The target was peptidyl-tRNA hydrolase: MSTKQAVVVRTDLGMGTGKLAAQVAHASLSAYEDTGAKTRRAWKGEGQTKVVLKAAGESQVFELADRAGREGLPHAVIRDAGRTQLDSGTVTTLAVGPGEESTVDKVTGDLSLY

The starting antibody Fv, numbered sequentially along each chain, was: VH: QVQLVQSGAEVKKPGASVKVSCKASGYTFDDYDINWVRQAPGQGLEWMGWIVDDYEPPNYAQKVQGRVTMTADTSTSTAYMDLRSLRSDDTAVYYCARQELPPGSYYYIGMAVWGQGTTVTVSS VL: DIVMTQTPLSLSVTPGQPASISCKSSQSLDPPYRPTKLYWYLQKPGQPPQLLIYEVSKRFSGVPDRFSGSGSGTDFTLKISRVEAEDVGIYYCMQNLNNLPTFGQGTKVEIK

Predicted starting complex, target first:
């Protein structure tokens, strides 16, 4: 089984590099924690392949999260805690997967690489 | 049919150890996590831990941390819970339970398949 | 550990009447990044627990639609629209926010 995880970031927020990296890491871990044993084993054994993709705004993030749920993929929507200039609870990132590559692509395959 | 069949009742003295087995059938054993949940007489449910494959450390409830070891033998499709340094308040029915993955799903939705329970009595 | 507090601890219901069970958590279960991991289980007399509800409000396969779950944050509710004799048992809520599940104390539902 070829596996991957897609992490979708909002480019409309202007996050600094460090904040973006932290939000991606948080999303990746949170989605992984819900993943079934077979998929966890495969993804870790294949090097935890990830792609980072762009979303235009909050509504697209929720649409993708909903689609991930319908495809049976683990997913996590990350909200900022309000420590920065972003409003508390601002949606920043979404992780989709890990899962079979073809299934992840059904959700995020049309998105551009970051 | 997916089934979990547990070993029989055990009577132990304080300070001893007990090892409860949970034999799985009807599915690919190492594709799912097994949880252990216990229930003292007349009391509620208490989650004890879950066993992960060889790629992750097991996860245990704080109350039993240091006294429990959960293992699995893929060749026999059997999970084990070894509880050491038994005390009278470890008297309980011990359940194994499998997390459920709906068809076409990659993530768990709860413990849907349970073993029949194993009564462990710790008394002088 | 997240403490789950159920009320009432015991409920006696005339058949056909509704029942409502509250479950409160010691901290918010609305995670910033995943679906809310709040579950309801039923343990009928002499049986292992059975899964009723996951993700606050989703019924597990085969669970009758008279069972419904709702809530958010720290406050969650299981409702039985019309209690039947087969619904007798102890109901537990459970959370799994940080992969350290904890159960409520249980609510015993009996028929009057």
């Amino acid at each position: 089984m070829s596996t991957k995880q897609a992490v979708v970031v909002r480019t409309d927020l202007g996050m600094g590099t460090g904040k973006l990296a932290a939000q991606v890491a948080h999303a990746s871990l949170s989605a992984y924690e819900d993943t079934g044993a077979k998929t966890r084993r495969a993804w870790k054994g294949e090097g935890q392949t990830k792609v980072v993709l762009k979303a235009a705004g909050e509504s697209q993030v929720f649409e993708l999260a909903d689609r991930a749920g319908r495809e049976g993929l683990p997913h996590a929507v990350i909200r900022d805690a309000g420590r920065t200039q972003l409003d508390s609870g601002t949606v920043t990132t979404l992780a989709v997967g890990p899962g079979e590559e073809s299934t992840v692509d059904k959700v995020t395959g049309d998105l551009s690489l970051y | 049919q997916v089934q979990l069949v547990q070993s029989g009742a055990e009577v132990k003295k304080p300070g001893a150890s007990v090892k409860v087995s949970c034999k799985a059938s009807g599915y690919t054993f190492d594709d799912y996590d097994i949880n252990w949940v216990r229930q003292a007489p007349g009391q509620g449910l208490e989650w004890m831990g879950w066993i992960v494959d060889d790629y992750e450390p097991p996860n245990y409830a704080q109350k039993v941390q240091g006294r429990v070891t959960m293992t699995a033998d893929t060749s026999t499709s059997t999970a084990y819970m070894d509880l050491r340094s038994l005390r009278s308040d470890d008297t309980a029915v011990y359940y194994c339970a499998r997390q459920e993955l709906p068809p076409g799903s990659y993530y768990y939705i709860g413990m849907a398949v349970w073993g029949q329970g194993t009564t462990v009595t710790v008394s002088s | 550990d997240i403490v789950m507090t159920q009320t009432p601890l015991s409920l006696s219901v005339t058949p056909g009447q509704p029942a409502s069970i509250s479950c409160k958590s010691s901290q918010s279960l609305d995670p910033p990044y995943r679906p809310t991991k709040l579950y309801w289980y039923l343990q009928k007399p002499g049986q292992p627990p059975q899964l009723l509800i996951y993700e606050v409000s989703k019924r597990f396969s085969g669970v009758p639609d008279r069972f419904s779950g709702s809530g958010s944050g720290t406050d969650f509710t299981l409702k039985i629209s019309r209690v039947e004799a087969e619904d007798v048992g102890i109901y537990y809520c459970m959370q799994n926010l940080n992969n350290l599940p904890t159960f409520g104390q249980g609510t015993k539902v009996e028929i009057k």

All structures and outcomes here were computed, and none was confirmed by experiment.

The first mutant combined heavy-chain G104A and S105T with light-chain Y33R and was predicted to be neutral. The CDR-H3 positions still only grazed the target around Gly72. Light-chain Arg33 lost the tyrosine's packing on target Ser30 and Ile78 but kept its backbone hydrogen bond to Val77. The starting sequence remained the working design.

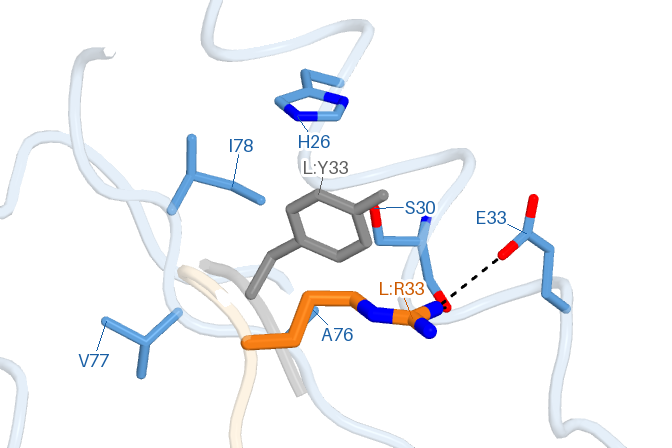
Light-chain Y33R near target Ser30, Val77 and Ile78, with the old side chain gray, the new one orange and target residues blue. These views use one predicted model apiece and draw its polar contacts as dashes; the discussion ignores those that don't recur across predictions.

Heavy-chain Y32W and D53G with light-chain R34K were predicted to be deleterious. In CDR-L1, Lys34 preserved the salt bridge to target Glu33 and added packing on Ala76, while the heavy-chain positions remained marginal beside target Ala37. The contacts offered no clear explanation, and the mutant was dropped.

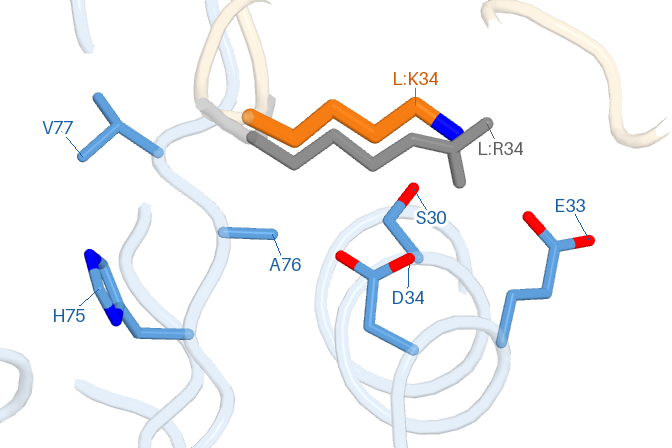
Light-chain R34K near target Glu33 and Ala76.

For heavy-chain D30T, V52Q and Y55H, the prediction was neutral. Thr30 kept a backbone hydrogen bond to target Arg41. In CDR-H2, Gln52 gained a hydrogen bond to target Arg40, but the smaller His55 lost the tyrosine's hold on Arg41 and Lys44, so gain and loss may have cancelled.

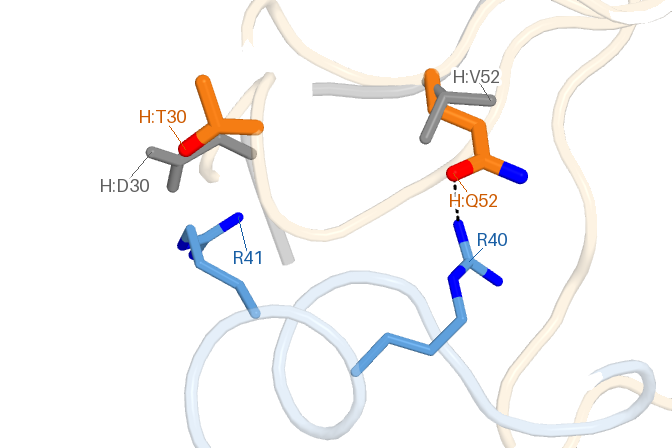
Heavy-chain D30T and V52Q beside target Arg40 and Arg41.

Heavy-chain V52D, E56L and S105T were also predicted to be neutral. Asp52 formed a salt bridge with target Arg40. Leu56 still packed against target Tyr32 but, lacking a carboxylate, gave up the hydrogen bond to it and the salt bridge to Lys44. One ion pair had replaced another.

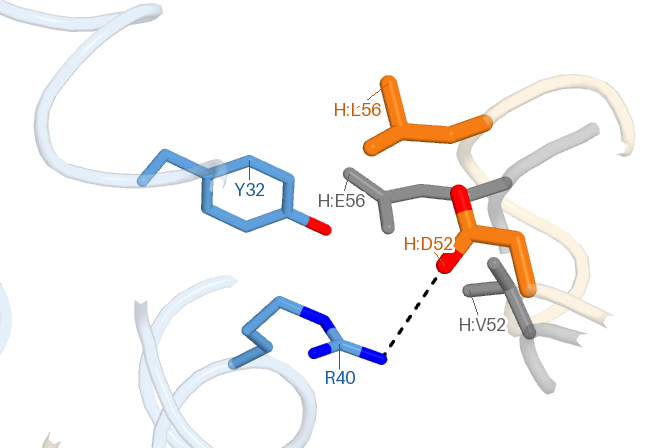
Heavy-chain E56L and V52D near target Tyr32 and Arg40, with the old binder superposed on the new pose.

Combining heavy-chain D30T, V52A and G104N had a neutral predicted effect. Thr30 again retained the backbone bond to target Arg41, while Ala52 and Asn104 stayed at the fringe of the interface. The working design was unchanged.

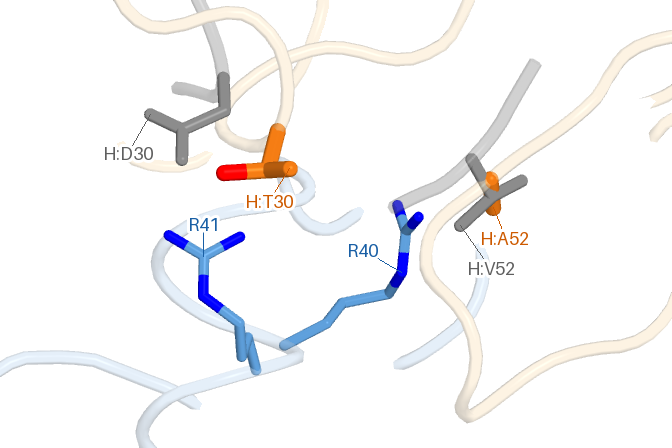
Heavy-chain D30T and V52A beside target Arg40 and Arg41.

Heavy-chain V52Q with light-chain P32D and P35R was predicted to be beneficial. Light-chain Pro35 had only brushed target His75, whereas the long, cationic Arg35 lay against it and formed a salt bridge with Asp34. Light-chain Asp32 made little contact, and heavy-chain Gln52 packed against target Arg40. The new ion pair was a plausible source of the gain, though removing two prolines may also have reshaped CDR-L1. This became the working design.

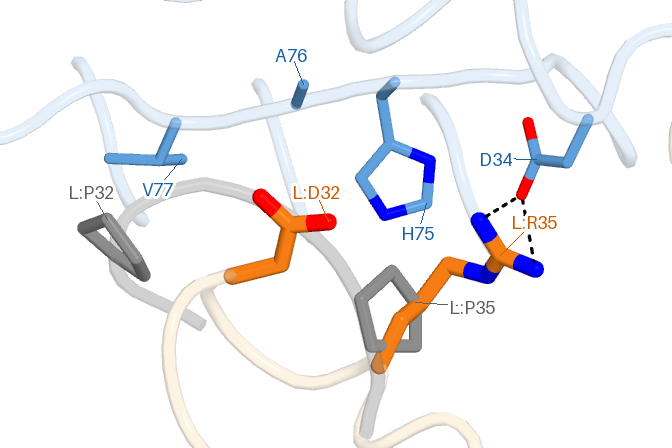
Light-chain P32D and P35R near target Asp34, His75 and Val77, with the old binder superposed on the new pose.

Heavy-chain D31N and Y32W plus light-chain K37G were predicted to be strongly deleterious. No reliable pose emerged, so the new contacts could not be read. The changes removed the charges behind two salt bridges, heavy-chain Asp31 to target Arg41 and light-chain Lys37 to target Asp34, but their effects could not be separated from that of the bulky tryptophan.

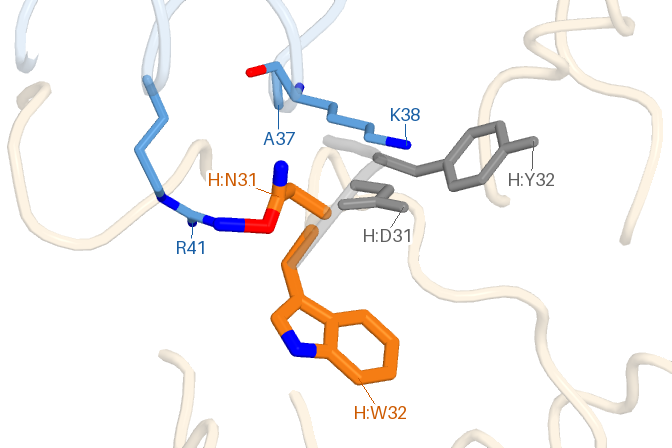
Heavy-chain D31N and Y32W near target Ala37, Lys38 and Arg41.

The mutant carrying heavy-chain S105D and Y108N with light-chain R35Q was likewise predicted to be strongly deleterious. Heavy-chain Tyr108 had covered target Thr35 and Gly36 and hydrogen-bonded to the backbone of Asp34 and Ala37, while Asn108 made no stable contact. Uncharged light-chain Gln35 lost the bridge to target Asp34, and heavy-chain Asp105 stayed peripheral. Weakening two contacts around the same target loop probably accounted for the result.

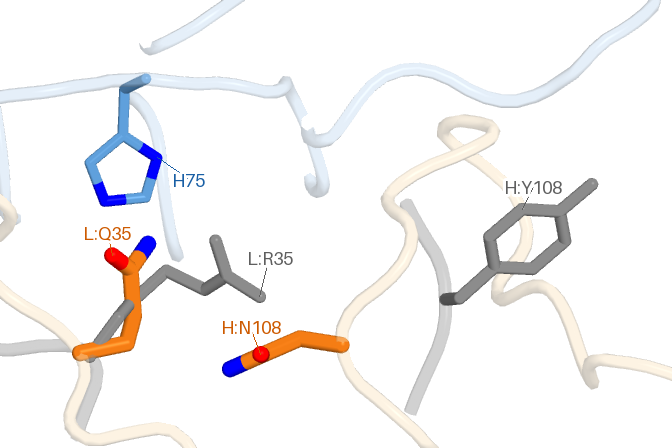
Light-chain R35Q and heavy-chain Y108N with target His75, the old binder superposed on the new pose.

A strongly deleterious prediction also followed heavy-chain S105E, Y106K and Y108F. Lys106 kept the backbone bonds to target Gly36 and Gly72 but lost the tyrosine's contacts with Thr39, Gly99, Glu100 and Thr103. Phe108, only a hydroxyl short of tyrosine, merely skimmed target Asp34, suggesting that the hydroxyl helped seat the ring. Glu105 remained marginal, although an acid here accompanied both replacements of Tyr108 and may have contributed.

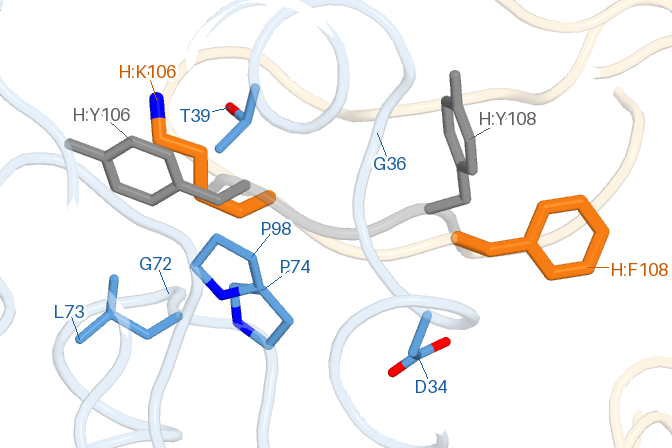
Heavy-chain Y106K and Y108F near target Asp34, Gly36, Thr39 and Gly72.

Heavy-chain D31W and Y106D with light-chain D32L were predicted to be neutral. Heavy-chain Asp106 shed most of the ring's packing yet held both backbone bonds, which may have mattered more than the side chain. Heavy-chain Trp31 gained a backbone bond to target Ala37, and its neighbor Asp30 took over the salt bridge to Arg41, possibly compensating for the losses. Light-chain Leu32 hardly engaged the target. None of these changes was kept.

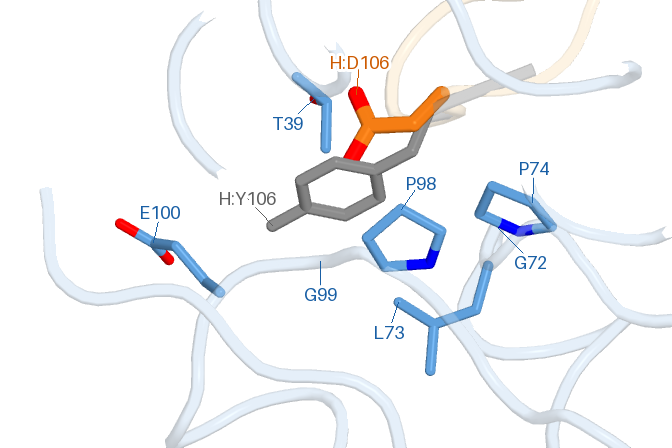
Heavy-chain Y106D among target Thr39, Gly72, Pro74 and Glu100.

Heavy-chain D31L and D33M with light-chain R34Y were predicted to be strongly deleterious, and the model found no dependable pose. All three original residues had formed salt bridges: heavy-chain Asp31 with target Arg41, heavy-chain Asp33 with Arg40, and light-chain Arg34, by this stage, with Asp66. Putting three largely hydrophobic side chains opposite these charges may have been too much at once.

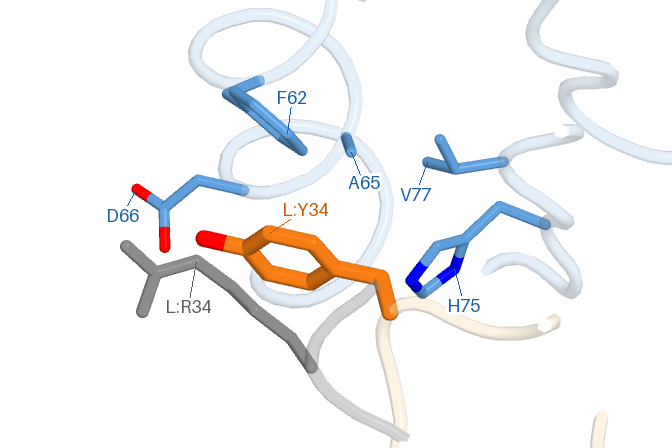
Light-chain R34Y near target Phe62, Ala65 and Asp66.

Heavy-chain Y32R, D53E and Y55F came out neutral in the prediction. The longer Glu53 reached target Arg41, but heavy-chain Asp31 lost its own bridge to that residue. Phe55 traded a hydrogen bond with target Lys44 for broader packing over Ala37, Arg40 and Arg41, and heavy-chain Arg32 stayed at the edge. The working design stood.

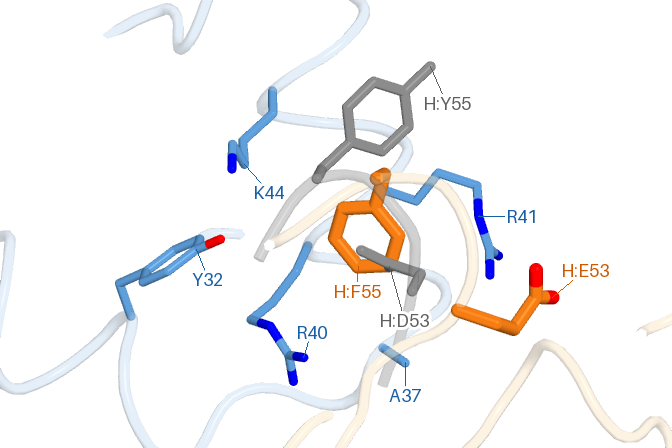
Heavy-chain Y55F and D53E near target Ala37, Arg40, Arg41 and Lys44.

Heavy-chain D54P with light-chain P31I and R34K was predicted to be beneficial. Light-chain Lys34 maintained the bridge to target Asp66, Ile31 lightly touched target Val77 and Arg79, and heavy-chain Pro54 made no stable contact. Light-chain Arg35 gained a hydrogen bond to the backbone of target His75, while heavy-chain Tyr106 lost one to Thr103. These small differences left the gain unexplained, though moving prolines could have altered loop shape. All three changes entered the working design.

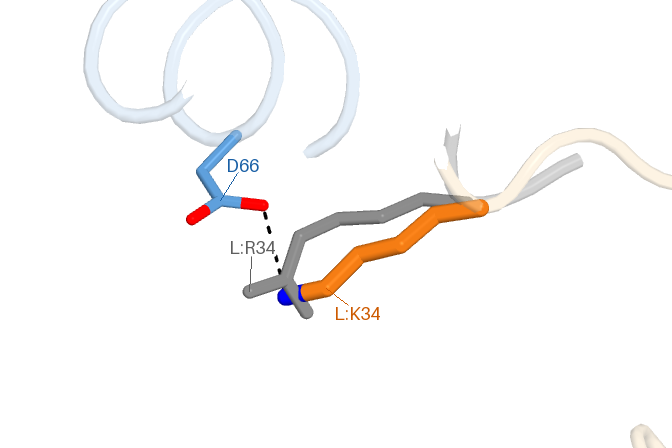
Light-chain R34K beside target Asp66.

Heavy-chain D33N and Q99N with light-chain F60A were predicted to be beneficial. None of the new residues touched the target steadily, and Asn33 forfeited the salt bridge to target Arg40, showing that this bridge was dispensable here. The effect was probably indirect: heavy-chain Gln52 gained a hydrogen bond to the backbone of target Glu33 and heavy-chain Asp53 settled against Ala37, although heavy-chain Tyr55 left Lys44. This mutant became the working design.

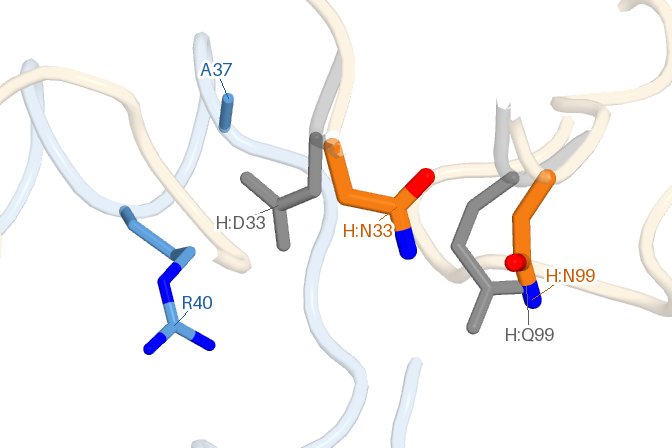
Heavy-chain D33N and Q99N with target Ala37 and Arg40.

Heavy-chain E56Y with light-chain Y33F and R35K was predicted to be strongly deleterious. Heavy-chain Tyr56 still contacted target Lys44 but lacked the glutamate's salt bridges to Arg40 and Lys44 and its hydrogen bond to Tyr32. Light-chain Tyr33 had come to rest on target Phe62, Ala65 and Asp66, of which Phe33 retained only Phe62. Light-chain Lys35 kept the Asp34 bridge but lost target His75, suggesting that arginine offered more than charge. With losses at all three sites, no single change could be blamed.

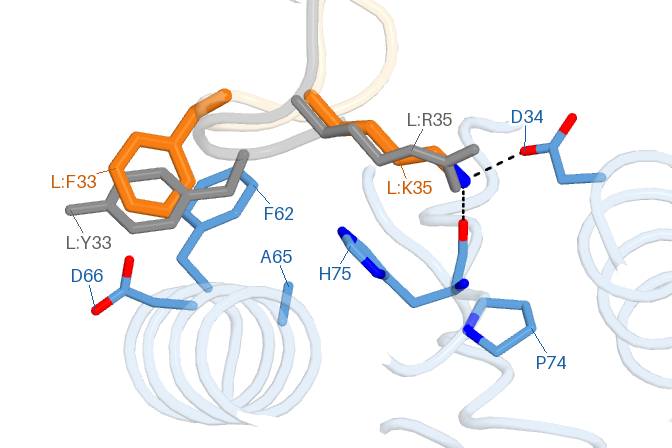
Light-chain Y33F and R35K near target Asp34, Phe62, Ala65, Asp66 and His75.

The best design carried heavy-chain D33N, V52Q, D54P and Q99N with light-chain P31I, P32D, R34K, P35R and F60A. It was predicted to be far better than the start, with a confidently modelled interface: VH: QVQLVQSGAEVKKPGASVKVSCKASGYTFDDYNINWVRQAPGQGLEWMGWIQDPYEPPNYAQKVQGRVTMTADTSTSTAYMDLRSLRSDDTAVYYCARNELPPGSYYYIGMAVWGQGTTVTVSS VL: DIVMTQTPLSLSVTPGQPASISCKSSQSLDIDYKRTKLYWYLQKPGQPPQLLIYEVSKRASGVPDRFSGSGSGTDFTLKISRVEAEDVGIYYCMQNLNNLPTFGQGTKVEIK

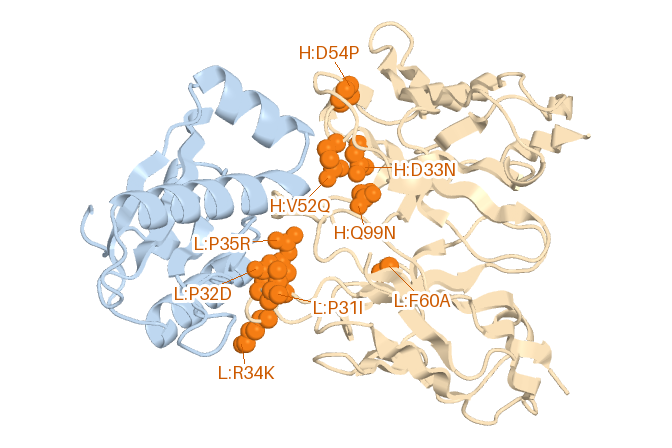
The final complex, with the target pale blue, the binder pale orange and side chains differing from the start as orange spheres.

Overall, the predictions favored a tyrosine-rich CDR-H3 across the target loops around Gly36 and Gly72, flanked by complementary charges. Heavy-chain Tyr106 and Tyr108 supplied backbone hydrogen bonds, and Tyr107 added packing. Position 106 tolerated aspartate in one combination, whereas both mutants replacing Tyr108 fared badly.

On the acidic side, the predictions favored light-chain Arg35 and Lys37 facing target Asp34, a basic residue at light-chain 34 facing Asp66, and light-chain Tyr33 against the Phe62 helix. On the basic side, they favored heavy-chain Asp53 and Glu56 facing target Arg40, Arg41 and Lys44, with polar Gln52 nearby. Individual salt bridges could be traded or lost, but the predictions argued against removing several together, or replacing heavy-chain Tyr108 or light-chain Arg35. Because every mutant combined changes, these preferences remained inferences.